Student: The target is phosphohistidine phosphatase from Rhodopirellula.

Target sequence: MGWEPLRTICSFAGSNRFVPPPSADPTQMRLILMRHAKSDWADARLSDHERPLNARGRRDAPRIAGWMQDNGCQPDFLLSSDSKRTRETAAFLNSRWDSTVPTYFSLDLYLASASAIFQMIRSTKQWLADENGTSISTPETLLVLGHNPGISAAASELLGHSCGFPTAGLAVFECEVSSWSDELGPENCEVWKEIRPKQLP

Starting minibinder: MPSVRVEFNGKSIILELQGDPRKAIIYDGDEVTEVSSEAKVEDDEENDVTIITMDLEYKGKTLTVTAVVEDP

Predicted starting complex, target first:
Amino acid sequence: MGWEPLRTICSFAGSNRFVPPPSADPTQMRLILMRHAKSDWADARLSDHERPLNARGRRDAPRIAGWMQDNGCQPDFLLSSDSKRTRETAAFLNSRWDSTVPTYFSLDLYLASASAIFQMIRSTKQWLADENGTSISTPETLLVLGHNPGISAAASELLGHSCGFPTAGLAVFECEVSSWSDELGPENCEVWKEIRPKQLP
Amino acid sequence: MPSVRVEFNGKSIILELQGDPRKAIIYDGDEVTEVSSEAKVEDDEENDVTIITMDLEYKGKTLTVTAVVEDP
């Protein structure tokens, strides 16, 4: 039975006795750590930063986006490296969702270490604002789109054991935090699902 | 930068790839030569890598070099 993140059901006392609310909030903040889709090495003139997706990457990104949509974990916000391959991955994700999810592209996430990735997540004042500097509401589902080995190392820290992502691979964590500026770790993040393109039809 | 040691005319030479397998620097004793070539680029979906194969011309012989490349 699938999760429906857009529905929160709260019971009022509607009878002749008080029924206390559930002791646990069924809604959790979610972090998705994702590696960009496969890049294209055919053009030797391109710098690493400018290398685009190849045909497999352009096929895989929509398939991963479809899985996120079907499983109720389509993100509310994207934090992404500013490289060509991460920008194109994001573009193919949005195209499949038929939406434009608010996105912050940052050179600080390009080939970033695990610690730099977590520092960017915590730096909500940098990324959680519109073009006019007005604060955007806190995303319930945040996708971080990055590179190996840092994105895999970040996932490994939350899991408490070694995890390696293939291109377009991701892990979804349910995080018991009240803000993305809070510390994330294995004590407050629990993996819900790990997905690889090879697992999808 | 990855380096590969190969056998050439009965001796060992070193190829240093220039971040792009289409260019290589060959260290043959004190002799340093830069070579370039067209490359065959293949997507190895099973292993999630790119296979780049070059036939380099060096001193009248063809050296076939294969690089296995992961996306950073």
């Amino acid at each position: 039975m699938g999760w429906e993140p857009l529905r929160t059901i709260c019971s009022f006392a509607g009878s002749n006795r008080f029924v206390p609310p559930p002791s646990a909030d069924p809604t959790q903040m979610r972090l998705i750590l994702m590696r960009h889709a496969k890049s294209d090495w055919a053009d030797a003139r391109l710098s690493d930063h400018e290398r685009p997706l190849n045909a497999r990457g352009r096929r895989d990104a929509p398939r991963i986006a479809g899985w996120m949509q079907d499983n109720g974990c389509q993100p509310d916000f994207l934090l992404s490296s500013d490289s060509k391959r991460t920008r194109e991955t994001a573009a193919f994700l949005n195209s499949r969702w038929d939406s434009t999810v608010p996105t912050y592209f940052s050179l600080d996430l390009y080939l970033a270490s695990a610690s730099a990735i977590f520092q960017m997540i915590r730096s909500t004042k940098q990324w959680l604002a519109d073009e006019n500097g007005t604060s955007i509401s806190t995303p319930e589902t945040l996708l971080v789109l990055g590179h190996n080995p840092g994105i895999s190392a970040a996932a490994s820290e939350l899991l408490g054991h070694s995890c390696g992502f293939p291109t377009a691979g991701l892990a979804v964590f349910e995080c018991e935090v009240s803000s993305w500026s809070d510390e994330l770790g294995p004590e407050n993040c629990e993996v819900w699902k790990e997905i690889r393109p090879k697992q999808l039809p | 930068m990855p380096s590969v040691r190969v056998e050439f005319n009965g001796k060992s030479i070193i190829l240093e790839l220039q971040g792009d397998p289409r260019k290589a620097i060959i260290y043959d004793g004190d002799e340093v030569t830069e070579v370039s070539s067209e490359a065959k680029v293949e997507d190895d979906e099973e292993n999630d890598v790119t296979i780049i194969t070059m036939d380099l011309e060096y001193k009248g012989k063809t050296l076939t070099v294969t690089a296995v490349v992961e996306d950073p």

The structures and binding outcomes here are all predictions, with no measurements behind them. What happens with the binder substitutions E45->H, E70->D and D71->E?

Tutor: Predicted binding is reduced. Binder H45 loses the salt bridge to target R59, although D70 gains one to target R35 and E71 adds one to target R51. Extra charge pairs do not guarantee improvement, and the starting design remains the parent sequence.

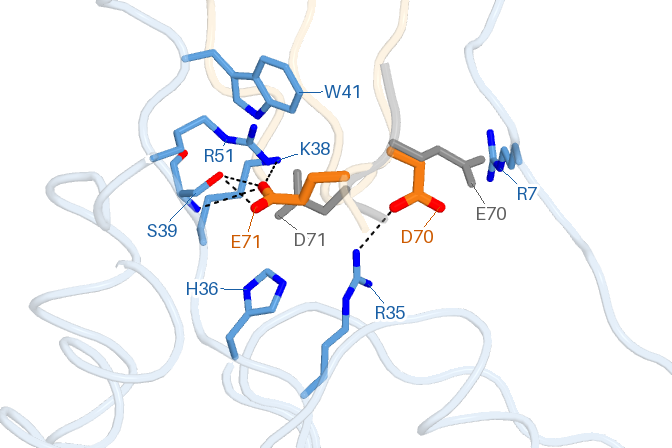
D71->E and E70->D, with old side chains gray, new ones orange and target residues, including R35, K38 and R51, blue. These views use one predicted model apiece and draw its polar contacts as dashes; the text follows the consensus of the predictions, so the two can differ.

Student: What about E7->K with T50->S?

Tutor: Predicted binding is essentially unchanged, so neither is kept. Binder position 7 makes no lasting contact, and serine preserves threonine's hydroxyl and its hydrogen bond to target K38.

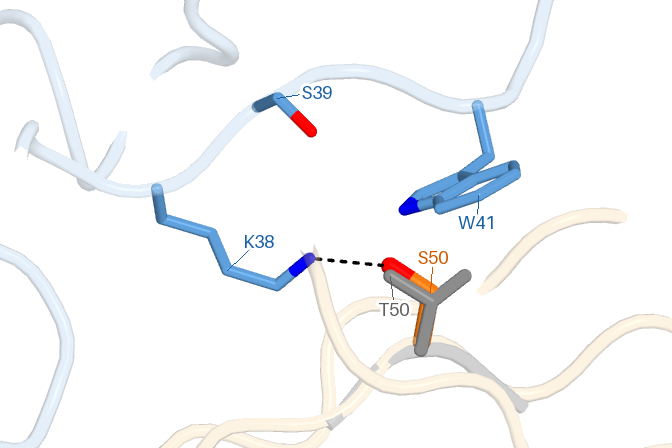
T50->S beside target K38, S39 and W41.

Student: And R22->K with D71->L?

Tutor: Predicted affinity falls sharply, and the model cannot place the binder reliably. In the parent sequence, D71 forms a salt bridge with target K38 and hydrogen bonds with S39 and W41. Leucine's side chain can do neither, a plausible cause, though R22->K may contribute.

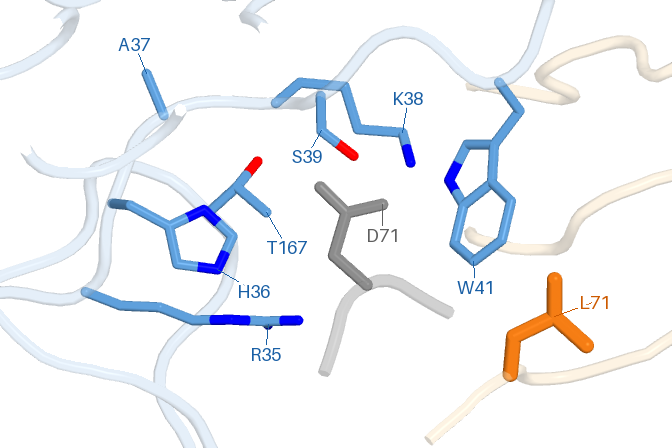
D71->L overlaid on the parent pose, near target K38, S39 and W41.

Student: How do I52->Y and D71->W fare?

Tutor: This mutant is far less likely to bind, by the model, and has no dependable bound arrangement. Tryptophan probably fits poorly into the polar site around binder D71, but the tyrosine's effect cannot be separated.

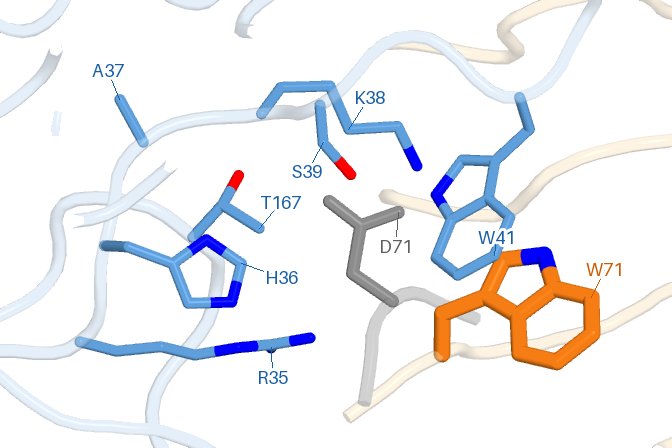
D71->W among target R35, H36, K38, S39 and W41.

Student: What do D44->K and N47->L do?

Tutor: They are predicted to be neutral and are not retained. Before and after, these binder positions only graze target R56 and K198 respectively, which may explain why even a charge reversal is tolerated.

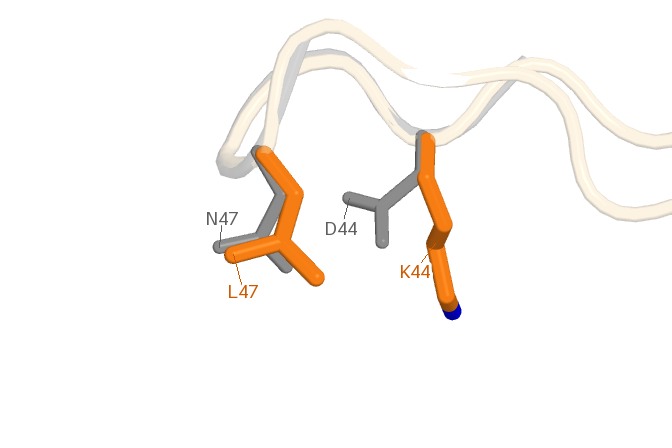
D44->K and N47->L, with no target residue close enough to draw.

Student: What about D20->Y, R22->M and D48->W?

Tutor: Predicted affinity falls. Binder D48 forms salt bridges with target R35 and R56 and hydrogen bonds with T167; tryptophan instead rests against target G164, F165 and P166. The binder shifts, and its D43 and E45 lose their salt bridges too. Contacts from Y20 and M22 around target A42 apparently cannot compensate.

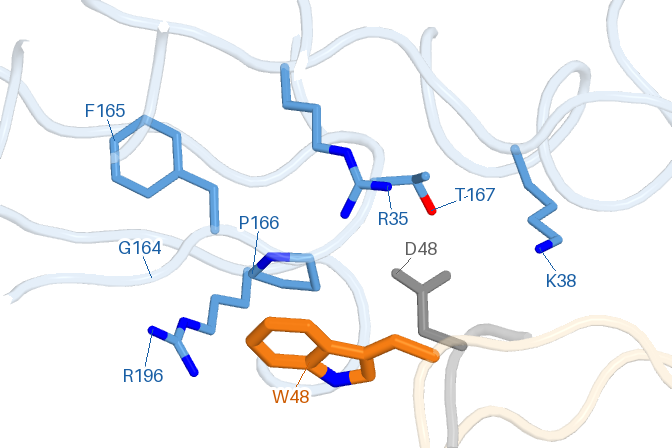
D48->W near target R35, G164, F165, P166 and T167.

Student: And D44->W, E46->Q and V49->Q?

Tutor: Predicted binding is about the same, so the parent sequence stays. Binder position 46 reaches target K198 through its backbone, which glutamine preserves, while 44 and 49 remain peripheral. Contacts elsewhere rearrange without evident benefit.

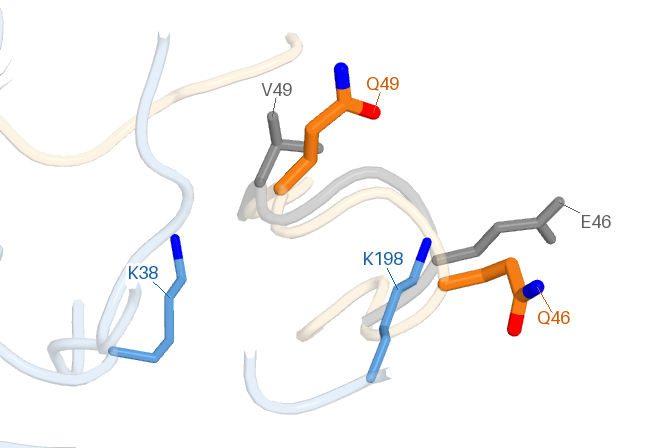
E46->Q and V49->Q with target K38 and K198.

Student: What comes of V49->T with V69->L?

Tutor: The pair is predicted to be neutral and is left behind. Binder position 49 still makes little contact, and leucine at 69 supplies a hydrophobic surface for target W41, as valine does.

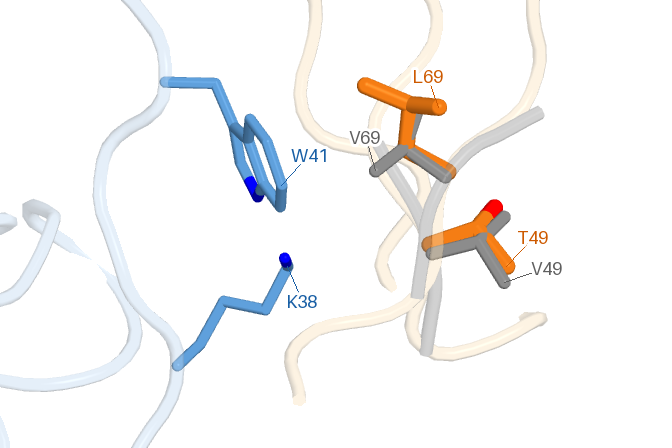
V69->L and V49->T near target K38 and W41.

Student: How about D43->S and D71->S?

Tutor: Predicted binding is greatly reduced, with no credible complex. In the parent sequence, D43 pairs with target R56 and D71 with target K38. Serine is shorter and uncharged, so losing both salt bridges is a likely explanation.

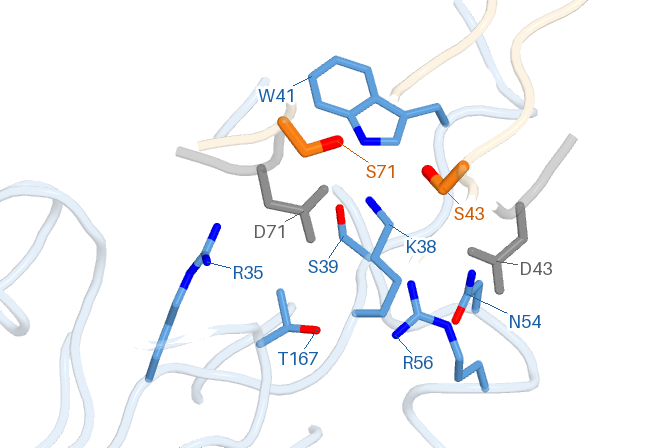
D71->S and D43->S overlaid on the parent pose, near target K38, S39, N54 and R56.

Student: And N47->D, D48->R and P72->Y?

Tutor: Together they are predicted to be strongly deleterious. The binder sits differently, with its R48 near target R56, presumably turning attraction into repulsion. Binder Y72 lacks proline's backbone hydrogen bonds to target H36, R85 and H147, bonding to R35 instead, and binder D47 makes no stable contact.

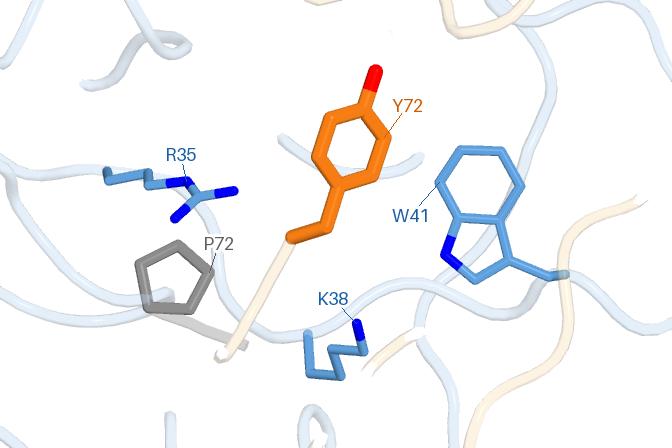
P72->Y near target R35, K38 and W41, with the old binder overlaid on the new pose.

Student: What happens with D20->Y and R22->Y?

Tutor: Predicted affinity holds about level, and neither is adopted. Both tyrosines touch target A44, and Y22 hydrogen-bonds to the backbone of target W41 rather than A42. This tolerance points toward D48->W as the trouble in the earlier mutant containing D20->Y.

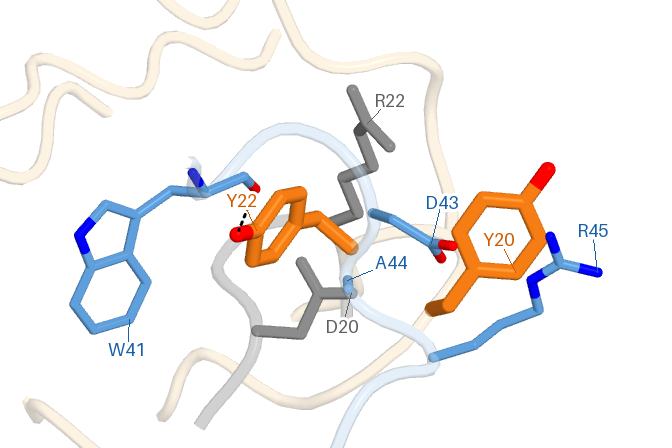
D20->Y and R22->Y beside target W41, D43, A44 and R45.

Student: What about D43->Y, E45->D and E70->Q?

Tutor: By the model, binding becomes much less likely, and the binder's placement is uncertain. Tyrosine removes the carboxylate that engages target N54 and R56, while the shorter D45 may struggle to reach target R59. No single substitution can be blamed.

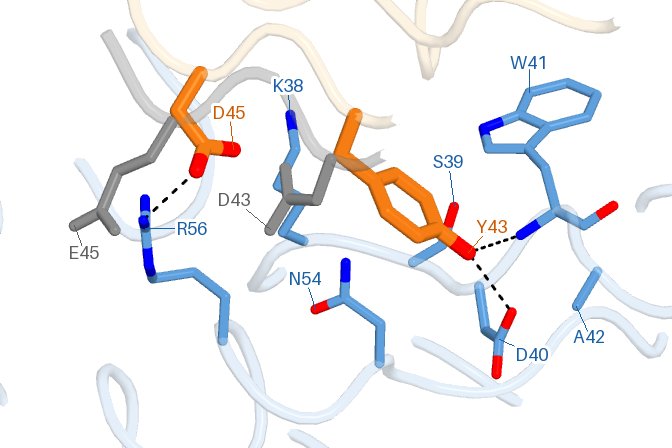
D43->Y and E45->D near target K38, W41, N54 and R56.

Student: And D44->S, D48->Q and P72->E?

Tutor: Predicted affinity drops steeply, leaving no trustworthy structure to inspect. Glutamine cannot replace binder D48's charge between target R35 and R56, and losing proline may loosen the binder's tail.

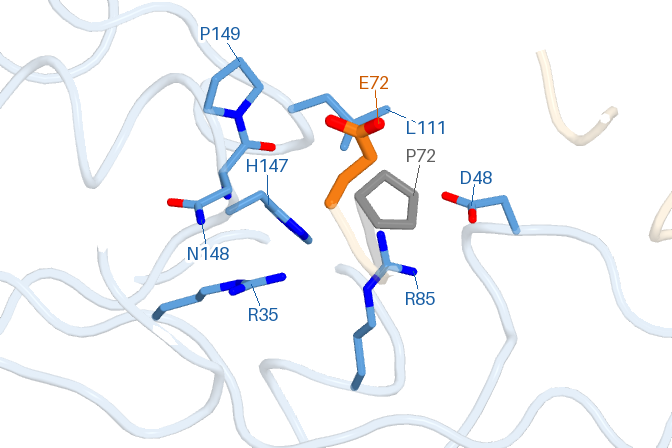
P72->E among target R35, R85, L111 and H147.

Student: How do V41->M, D43->E and D71->W fare?

Tutor: This mutant is predicted to be highly deleterious, with no convincing bound geometry. Binder position 43 keeps its charge, so suspicion again falls on replacing D71 with a bulky ring, though the other substitutions may matter.

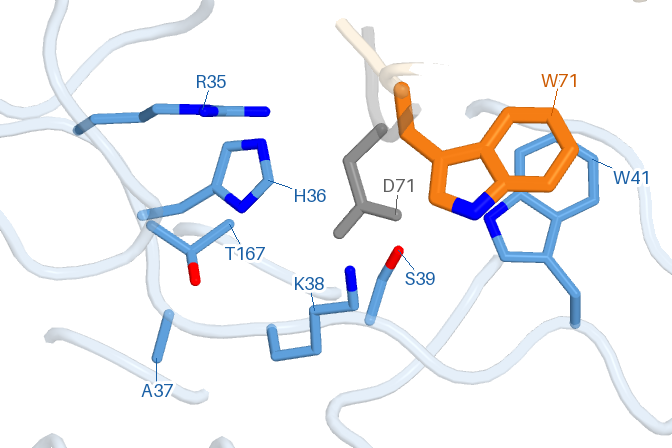
D71->W beside target R35, K38, S39 and T167.

Student: What do Q18->V and D20->E do?

Tutor: Predicted binding is improved, and this mutant becomes the parent sequence. Binder V18 now brushes target A44 and L46. E20 lies against target R45, whereas D20 touches A44, and binder R22 gains a hydrogen bond to target W41's backbone. A longer acid plausibly suits R45, but either substitution could be responsible.

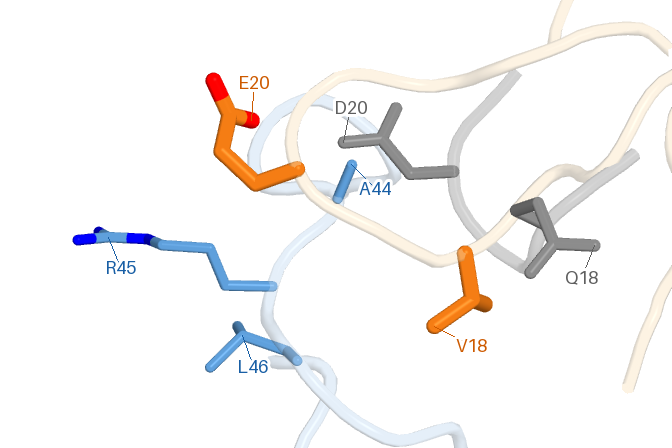
D20->E and Q18->V beside target A44, R45 and L46.

Student: From there, what about E20->L, R22->V and D48->E?

Tutor: Predicted binding is reduced, so these are dropped. Binder E48 keeps the salt bridges to target R35 and R56. However, V22 loses the hydrogen bond to target W41, and binder G19 loses its backbone bond to target A44. A looser loop may be the cause, though the longer acid is not cleared.

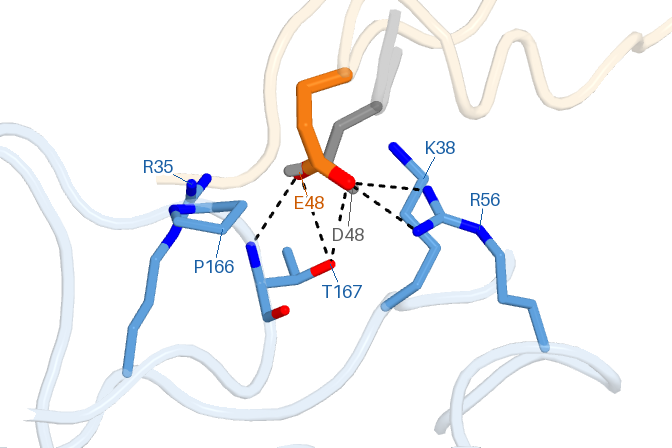
D48->E among target R35, R56, P166 and T167.

Student: And E16->F, T50->S and I52->F?

Tutor: Predicted affinity rises, and all three enter the parent sequence. Binder F52 settles against target W41, which isoleucine scarcely reaches, and binder P2 and V18 also gain contact with it. S50 keeps the bond to target K38, while F16 has no persistent contact. Better enclosure of the tryptophan is a reasonable inference, although I52->F is never tested alone.

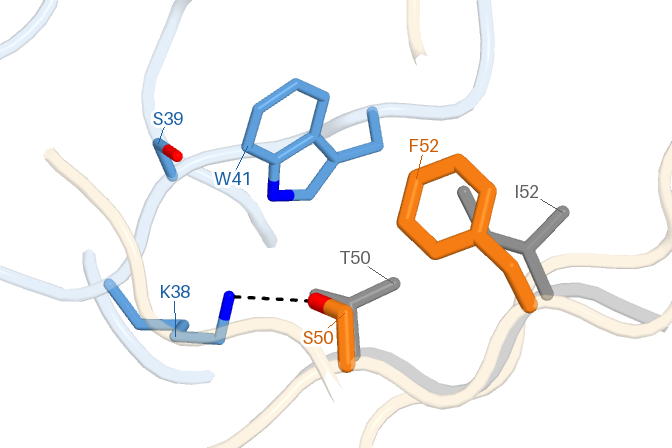
T50->S and I52->F beside target K38, S39 and W41.

Student: What happens with Y27->E and V35->A?

Tutor: Predicted binding is effectively unchanged, and neither is carried forward. Both binder positions lack sustained target contact, before and after.

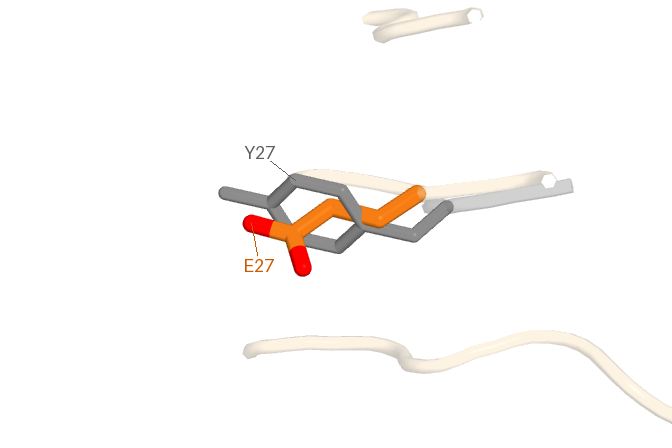
Y27->E, with no target residue near enough to show.

Student: Which design is best overall?

Tutor: The one carrying E16->F, Q18->V, D20->E, T50->S and I52->F. Its predicted binding is greatly improved over the start, and its interface is modelled with confidence.

Final sequence: MPSVRVEFNGKSIILFLVGEPRKAIIYDGDEVTEVSSEAKVEDDEENDVSIFTMDLEYKGKTLTVTAVVEDP

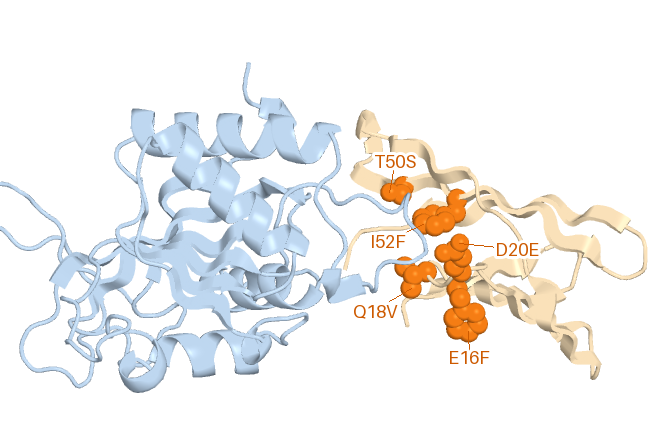
The final complex, with the target pale blue, the binder pale orange and side chains that differ from the start as orange spheres.

Student: So what does this target want from a binder?

Tutor: The predictions favor acids facing its basic residues: binder D71 at target K38, D48 between target R35 and R56, D43 at target R56, and E45 at target R59. The aspartates also make hydrogen bonds, so geometry probably matters alongside charge. The best design keeps a small hydroxyl side chain at 50 for target K38, and the terminal P72, whose backbone reaches target H36, R85 and H147.

They also favor hydrophobic side chains around target W41, including binder V18, F52 and valine or leucine at 69. In the neighboring binder loop, E20 forms a salt bridge with target R45, while G19 and R22 hydrogen-bond to the target's backbone.

Peripheral binder positions such as 44 and 49 tolerate change with no predicted gain. What the predictions disfavor most consistently is removing the acid at binder 43, 48 or 71: every mutant that does so fares worse, although each carries other substitutions too.